The target is the phosphopantetheine attachment domain protein from Burkholderia.

Target sequence: MTATPTTSGLTRARFLADVASAARVDVSALSDGLAPFEAGLDSLRLLVLIDGWRKVGVELGFGELAERRTLGDWWALIEARGRGGA

Starting binder sequence: SNPPGKIIVRVKDDYLIVFKRQEDHLDENGKPLWLVTSENLDPKTKKFVPNPEDGIRMTEERAFELANELIDFLQ

Backbone model:
């Protein structure tokens, strides 16, 4: 709906929903300290996330996310890239 | 043809991501879509077995971009 005119293209709420769907968990199970790969995300699903986020204007590399263990670290990277808001 | 019809990336000793051109599925421009799947090594047979439940189709351009990013990360 508002993918284009926002400052970042990806809100924190949308980021968390996407990760929850890709890892096949409820969004309520997510926290900044959670490690997505330990919670059920695999490399294929990370590629799906990266593809989807690029479509809303947030460009991230596979290695950049894979090197960062936690959701909090992922969101910090996204904020730095898009100066995003939630 | 010049582009490969299949790209196999070994992410771990027991885990592959496979990008495969789908001649019977076309994007909006009439180009074949690519299916991205994973495979795990079966420890008994020592063969990689596709994970049949999930795959995602994408355009050729996106598949090549993602495969290159993955390969670059793994080097």
């Amino acid at each position: 709906m508002t993918a284009t005119p926002t400052t970042s293209g990806l809100t924190r709420a949308r980021f968390l929903a996407d990760v929850a769907s890709a890892a096949r968990v409820d969004v309520s199970a997510l926290s900044d300290g959670l490690a997505p790969f330990e919670a059920g995300l695999d490399s294929l699903r990370l590629l799906v996330l990266i593809d989807g986020w690029r479509k809303v204007g947030v460009e991230l590399g596979f290695g950049e996310l894979a090197e960062r263990r936690t959701l909090g670290d992922w969101w910090a990277l996204i904020e730095a890239r898009g100066r995003g808001g939630a | 043809s010049n582009p490969p019809g299949k790209i196999i990336v070994r992410v771990k000793d027991d885990y592959l991501i496979v990008f495969k051109r789908q001649e019977d599925h076309l994007d909006e421009n009439g180009k074949p879509l690519w299916l991205v799947t994973s495979e795990n090594l079966d420890p008994k047979t020592k063969k990689f077995v596709p994970n049949p439940e999930d795959g995602i189709r994408m355009t050729e351009e996106r598949a090549f971009e993602l495969a290159n990013e993955l390969i670059d990360f793994l080097q």

Nothing here rests on measurement; every structure and every effect on binding is predicted.

## Candidate 1: F73M

Phe73, near the end of the binder's helix, lies against target Phe62, Gly63, Ala66 and Glu67. Once F73M is introduced, the design becomes a weaker predicted binder, and the starting sequence remains the baseline. The candidate cannot be placed reliably on the target, so the contacts of Met73 are unknown. Methionine is also hydrophobic, but its flexible chain probably covers this surface less well than a flat ring.

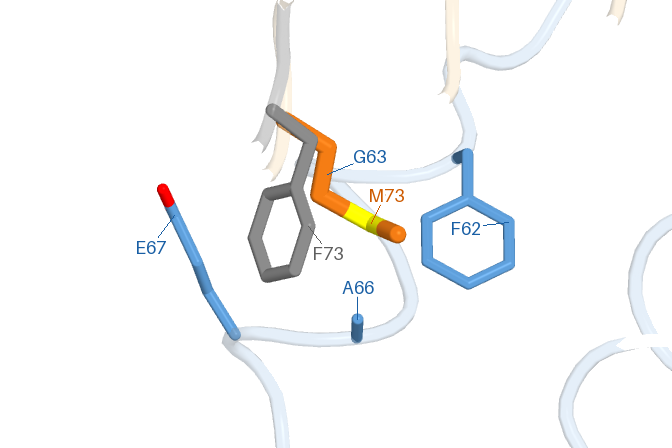
F73M is laid onto the earlier design's pose, with the old side chain in gray, the new one in orange, and target Phe62, Gly63, Ala66 and Glu67 in blue. Throughout, dashed lines are the polar contacts of just the one model drawn; some don't hold up in repeat predictions, and the text doesn't count them.

## Candidate 2: I56A

Ile56, on the binder's fifth strand, rests against target Val48. With I56A on the binder, predicted binding is up against the baseline, and the replacement is carried forward. Ala56 still reaches Val48, so a methyl group is enough to maintain this contact. The branched shape of isoleucine may fit awkwardly here, although the contacts alone do not explain the gain.

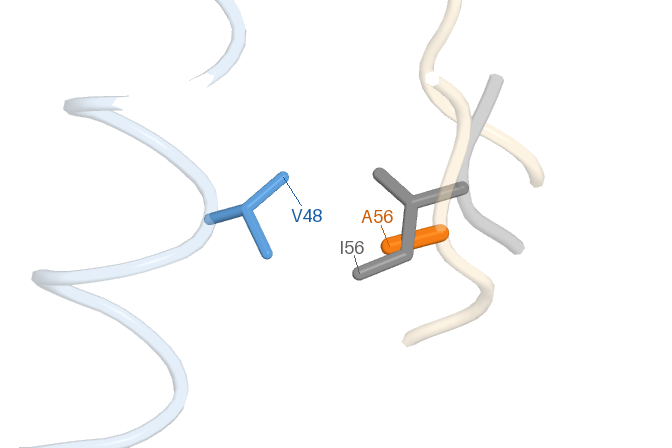
I56A is shown beside target Val48.

## Candidate 3: E23D

Glu23 sits in a binder loop and has no lasting contact with the target. Compared with the baseline, E23D produces tighter predicted binding and is retained alongside I56A. Asp23 keeps the negative charge on a shorter side chain and likewise has no steady partner on the target. The contacts offer no explanation for the improvement.

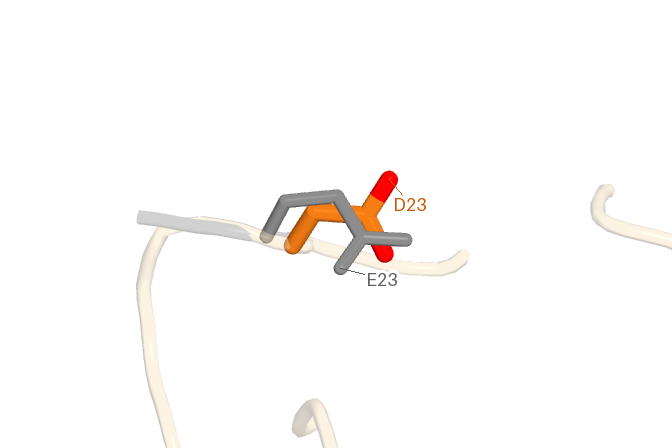
E23D is shown with no target residue near enough to be drawn.

## Candidate 4: A56Y

The A56Y candidate is built from the baseline, putting a large aromatic side chain where binder Ala56 meets target Val48. It is predicted to be neither clearly stronger nor weaker, so Ala56 stays.

Tyr56 lies against target Val48 and Asp51 and forms hydrogen bonds with Asp51 and Lys55, while binder Asp54 gains contact with target Leu44. The position evidently has room for bulk. The new bonds may only repay the cost of displacing water from these polar groups.

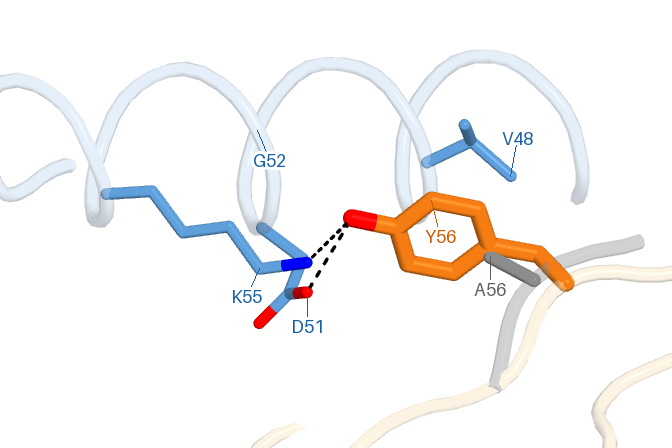
A56Y is shown with target Val48, Asp51, Gly52 and Lys55.

## Candidate 5: E53Q

Glu53, in a binder loop, forms a salt bridge with target Arg24. With E53Q, predicted binding goes down, and the baseline keeps its glutamate. Gln53 has no persistent contact with the target. Because glutamine is close to glutamate in size but neutral, the lost attraction to Arg24 is the likely cause.

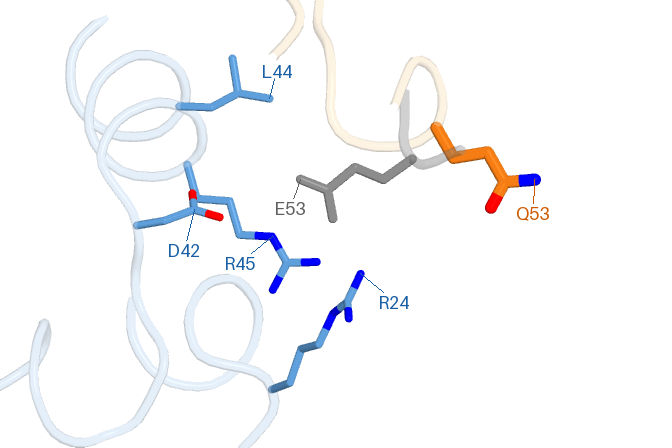
E53Q is shown with target Arg24, Asp42, Leu44 and Arg45.

## Candidate 6: Y15I

Tyr15, on the binder's second strand, only grazes target Asp42, Ser43 and Leu44. Once Y15I is introduced, the design becomes a far weaker predicted binder, and the replacement is dropped. No dependable binding arrangement emerges, and the light contacts of tyrosine do not readily account for so large a loss. One possibility is that this partly polar patch needs a longer side chain with a hydrogen-bonding tip.

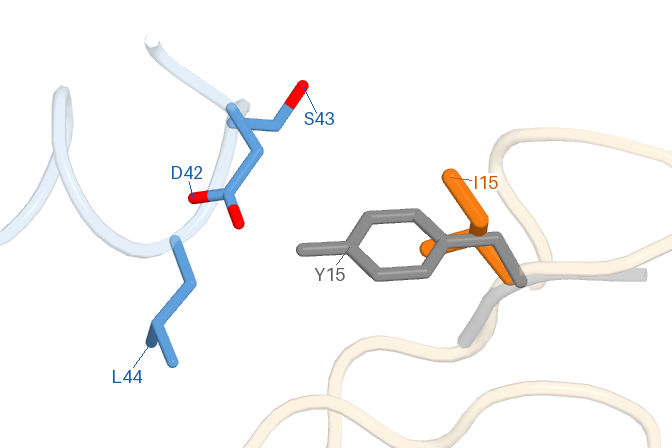
Y15I is laid onto the earlier design's pose beside target Asp42, Ser43 and Leu44.

## Candidate 7: I17V

Ile17, further along the same binder strand, contacts target Ser43, Leu44 and Leu47. With I17V on the binder, modelled binding is up, and this candidate becomes the baseline. Val17 keeps the contact with Leu44 but no longer reaches Ser43 or Leu47. Valine is similarly branched and hydrophobic but one carbon smaller, so it may relieve crowding and let the surrounding interface settle more closely.

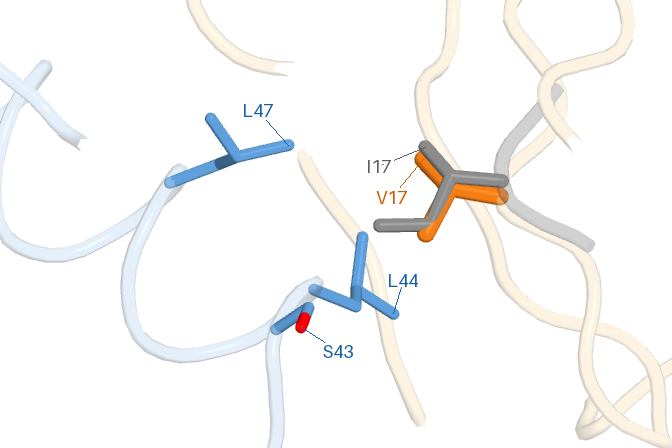
I17V is shown with target Ser43, Leu44 and Leu47.

## Candidate 8: S38W

Ser38, on the binder's third strand, sits against target Leu44. Compared with the baseline, S38W produces much looser predicted binding and is not kept. Trp38 still touches Leu44 and gains no other partner. Its large ring system probably crowds the space around that leucine, which binder Val17 and Val36 also contact.

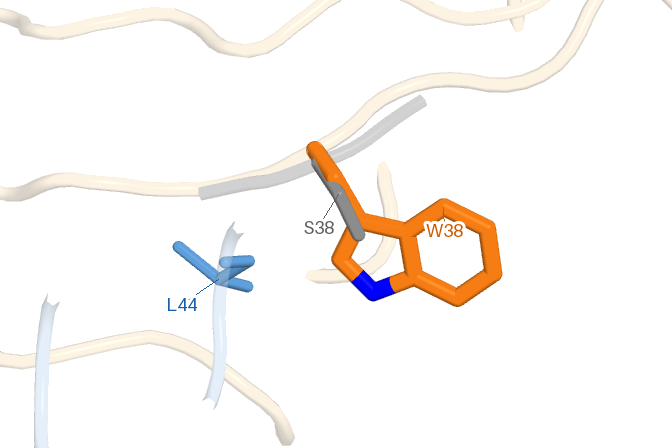
S38W is shown beside target Leu44.

## Candidate 9: F73E

The F73E candidate places a negative charge where binder Phe73 now covers target Phe62, Gly63 and Ala66. It is predicted to be a much weaker binder than the baseline, which stays unchanged.

The binder shifts on the target, and Glu73 forms a hydrogen bond with the backbone of target Ser43. Binder Tyr15 loses the hydrogen bond it makes in the baseline to the backbone of target Leu44, and binder Glu65 loses its salt bridge with target Arg54. A carboxylate likely suits the nonpolar patch poorly, leaving this end of the helix without its anchor.

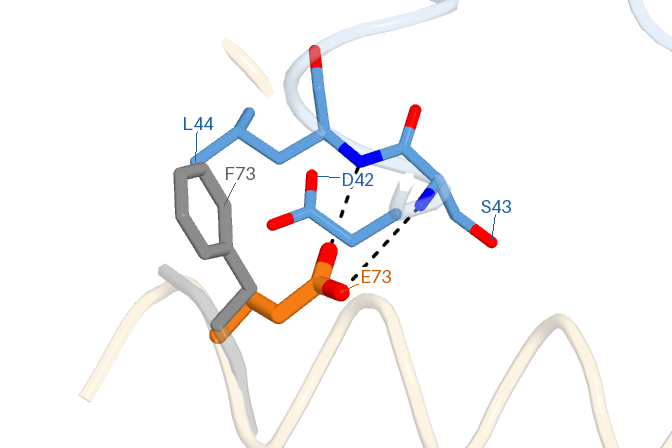
F73E is shown near target Asp42, Ser43 and Leu44, with the old binder laid onto the new pose.

## Candidate 10: R62K

Arg62, on the binder's helix, forms a salt bridge with target Asp51 and lies against both that residue and the like-charged Arg54. With R62K, predicted binding goes down sharply, so arginine stays. The candidate's placement on the target is too uncertain to assign contacts. Lysine preserves the positive charge, which suggests that the site depends on arginine's longer reach or on the hydrogen-bond geometry of its flat guanidinium group.

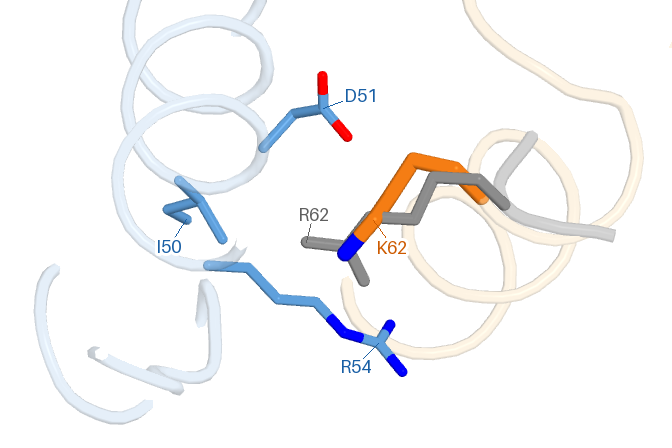
R62K is shown with target Ile50, Asp51 and Arg54.

## Candidate 11: L66F

Leu66, one turn further along the binder's helix, makes a hydrophobic contact with target Leu47. Once L66F is introduced, the design is expected to bind far more weakly than the baseline, and it is set aside. The complex is not modelled with confidence. Phenylalanine is also nonpolar, so the likely difficulty is shape, with a rigid ring failing to fit where leucine does.

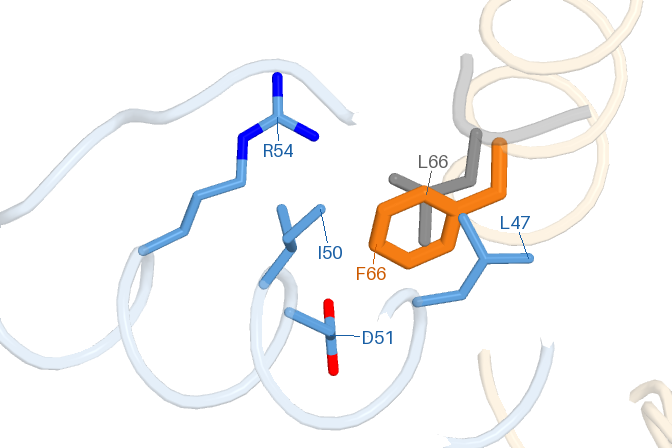
L66F is shown with target Leu47, Ile50, Asp51 and Arg54.

## Candidate 12: V36M

Val36, on the binder's third strand, touches target Leu44. With V36M on the binder, predicted binding is far down against the baseline, and valine is retained. There is no trustworthy pose from which to read the contacts of Met36. Its longer chain may overfill the space beside Leu44, and the loss of valine's preference for strands may also contribute.

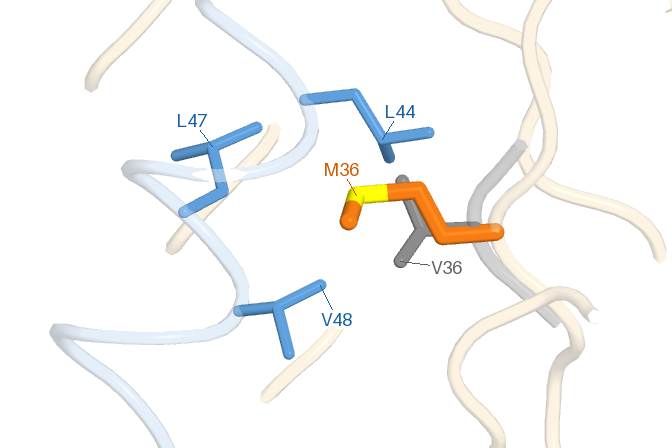
V36M is laid onto the earlier design's pose beside target Leu44, Leu47 and Val48.

## Candidate 13: L66K

L66K puts a positively charged side chain where binder Leu66 meets target Leu47. Compared with the baseline, it produces much looser computed binding and is discarded. The candidate has no well-defined position on the target. Lysine probably weakens the hydrophobic contact and brings a charge that is costly to bury. Together with L66F, this suggests that the position needs both nonpolar character and a suitable shape.

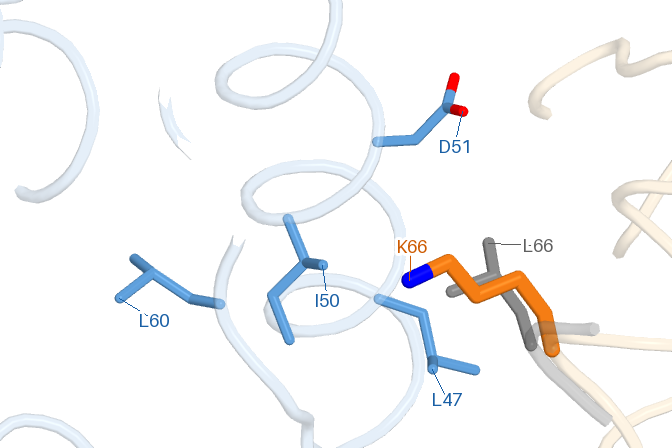
L66K is laid onto the earlier design's pose beside target Leu47, Ile50, Asp51 and Leu60.

## Candidate 14: E69Q

The E69Q candidate is built from the baseline by neutralizing Glu69, a residue of the binder's helix that forms a hydrogen bond with the backbone of target Phe62. It is the stronger predicted binder and becomes the baseline.

Gln69 still bonds to that backbone, and binder Tyr15 gains a hydrogen bond to target Asp42. A neutral amide is probably easier to bury here than a carboxylate, and it can donate hydrogen bonds as well as accept them. How much the change at Tyr15 contributes is unclear.

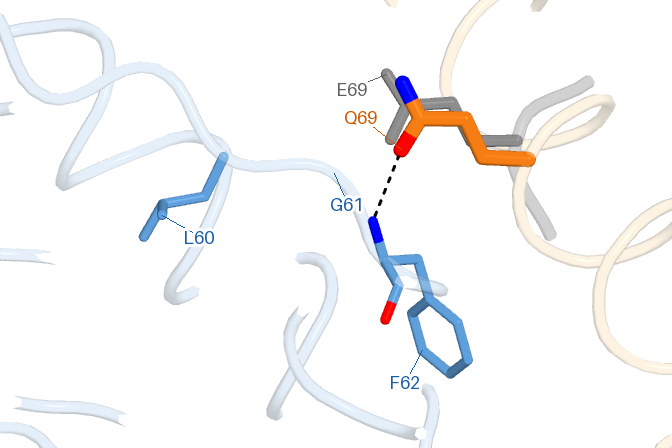
E69Q is shown with target Leu60, Gly61 and Phe62.

## Candidate 15: F73S

F73S exchanges the ring of binder Phe73, which rests on target Phe62, Gly63 and Ala66, for a small polar side chain. Predicted binding goes down steeply, and the baseline stands. Ser73 touches Phe62 but falls short of Gly63 and Ala66. The loss probably reflects the nonpolar target surface left uncovered.

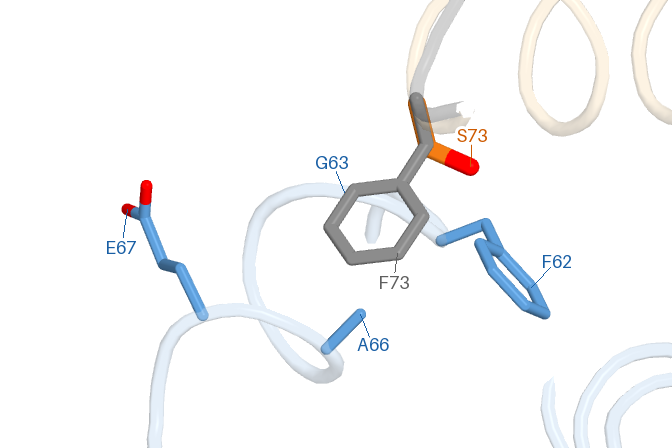
F73S is shown with target Phe62, Gly63, Ala66 and Glu67.

## Candidate 16: F73V

F73V puts a small hydrophobic residue at the same binder position, where phenylalanine spans target Phe62, Gly63 and Ala66. Once it is introduced, the design becomes a weaker predicted binder, so Phe73 stays. Val73 retains only the contact with Phe62. Against their respective baselines, valine and methionine cost less than serine and glutamate, suggesting that hydrophobicity helps here and that a broad ring helps further.

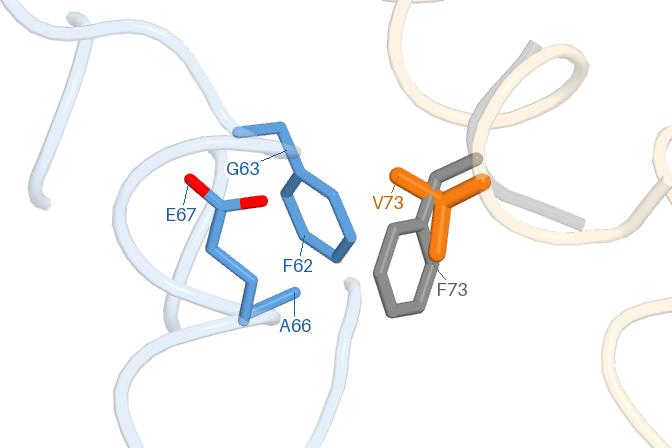
F73V is shown with target Phe62, Gly63, Ala66 and Glu67.

## Candidate 17: Y15Q

In the baseline, binder Tyr15 lies against target Asp42 and forms hydrogen bonds with it and with the backbone of target Leu44. With Y15Q on the binder, predicted binding is roughly flat, and the replacement is not adopted. Gln15 keeps the hydrogen bond to Asp42 but not the one to Leu44. Given the large loss with isoleucine on an earlier baseline, a polar group with enough reach seems to matter more here than the ring.

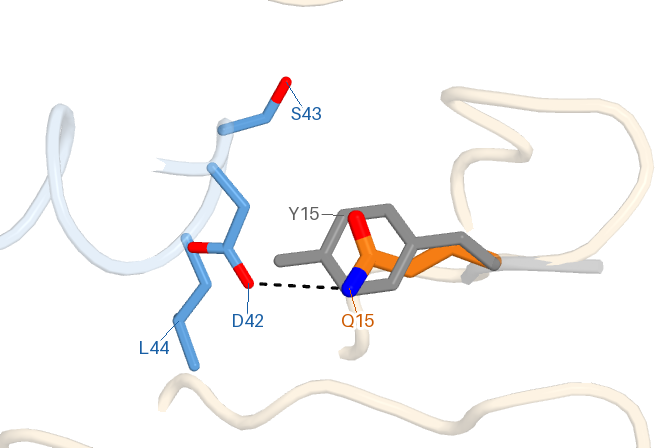
Y15Q is shown with target Asp42, Ser43 and Leu44.

## The resulting design

The best design overall is candidate 14, which carries I17V+E23D+I56A+E69Q. It is predicted to bind far better than the starting design, and its interface is modelled with confidence.

Final binder sequence: SNPPGKIIVRVKDDYLVVFKRQDDHLDENGKPLWLVTSENLDPKTKKFVPNPEDGARMTEERAFELANQLIDFLQ

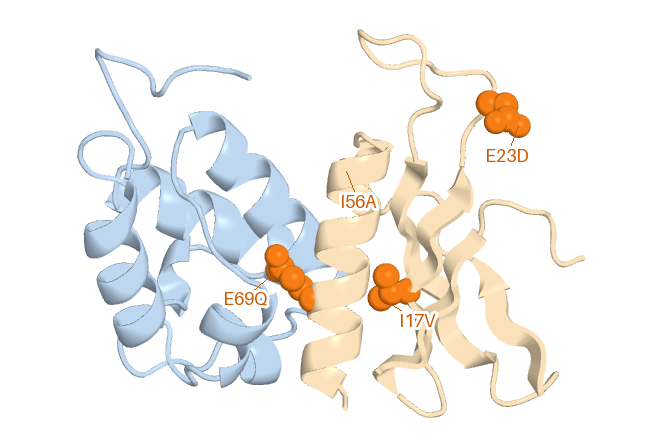
The whole final complex is shown with the target in pale blue, the binder in pale orange, and the side chains changed by I17V+E23D+I56A+E69Q as orange spheres.

## What the target wants from a binder

The predictions favor compact side chains on the binder's strands: Val17, Val36 and Ser38 around target Leu44. Ala56 is sufficient against target Val48, where tyrosine is tolerated without benefit. Binder position 15 appears to need a hydrogen-bonding side chain that reaches target Asp42, such as tyrosine or glutamine.

Along the binder's helix, they favor Leu66 against target Leu47, neutral Gln69 at the backbone of target Phe62, and aromatic Phe73 across target Phe62, Gly63 and Ala66. Charge is favored where it has a partner, with binder Arg62 at target Asp51 and binder Glu53 near target Arg24, although the latter bridge is not a steady feature of the final model. Binder Asp54 pairs with target Arg24 and Arg45, and binder Val11, Met58 and Leu70 touch target Ser43, Asp51 and Phe62, respectively, but no replacement tests these positions. Binder Asp23 is favored for reasons the interface does not reveal.

In the binder, the predictions argue against added bulk at positions 36 and 38, isoleucine at 15, loss of the charge at 53, lysine at 62, phenylalanine or lysine at 66, and giving up the ring at 73, especially for a polar or charged side chain.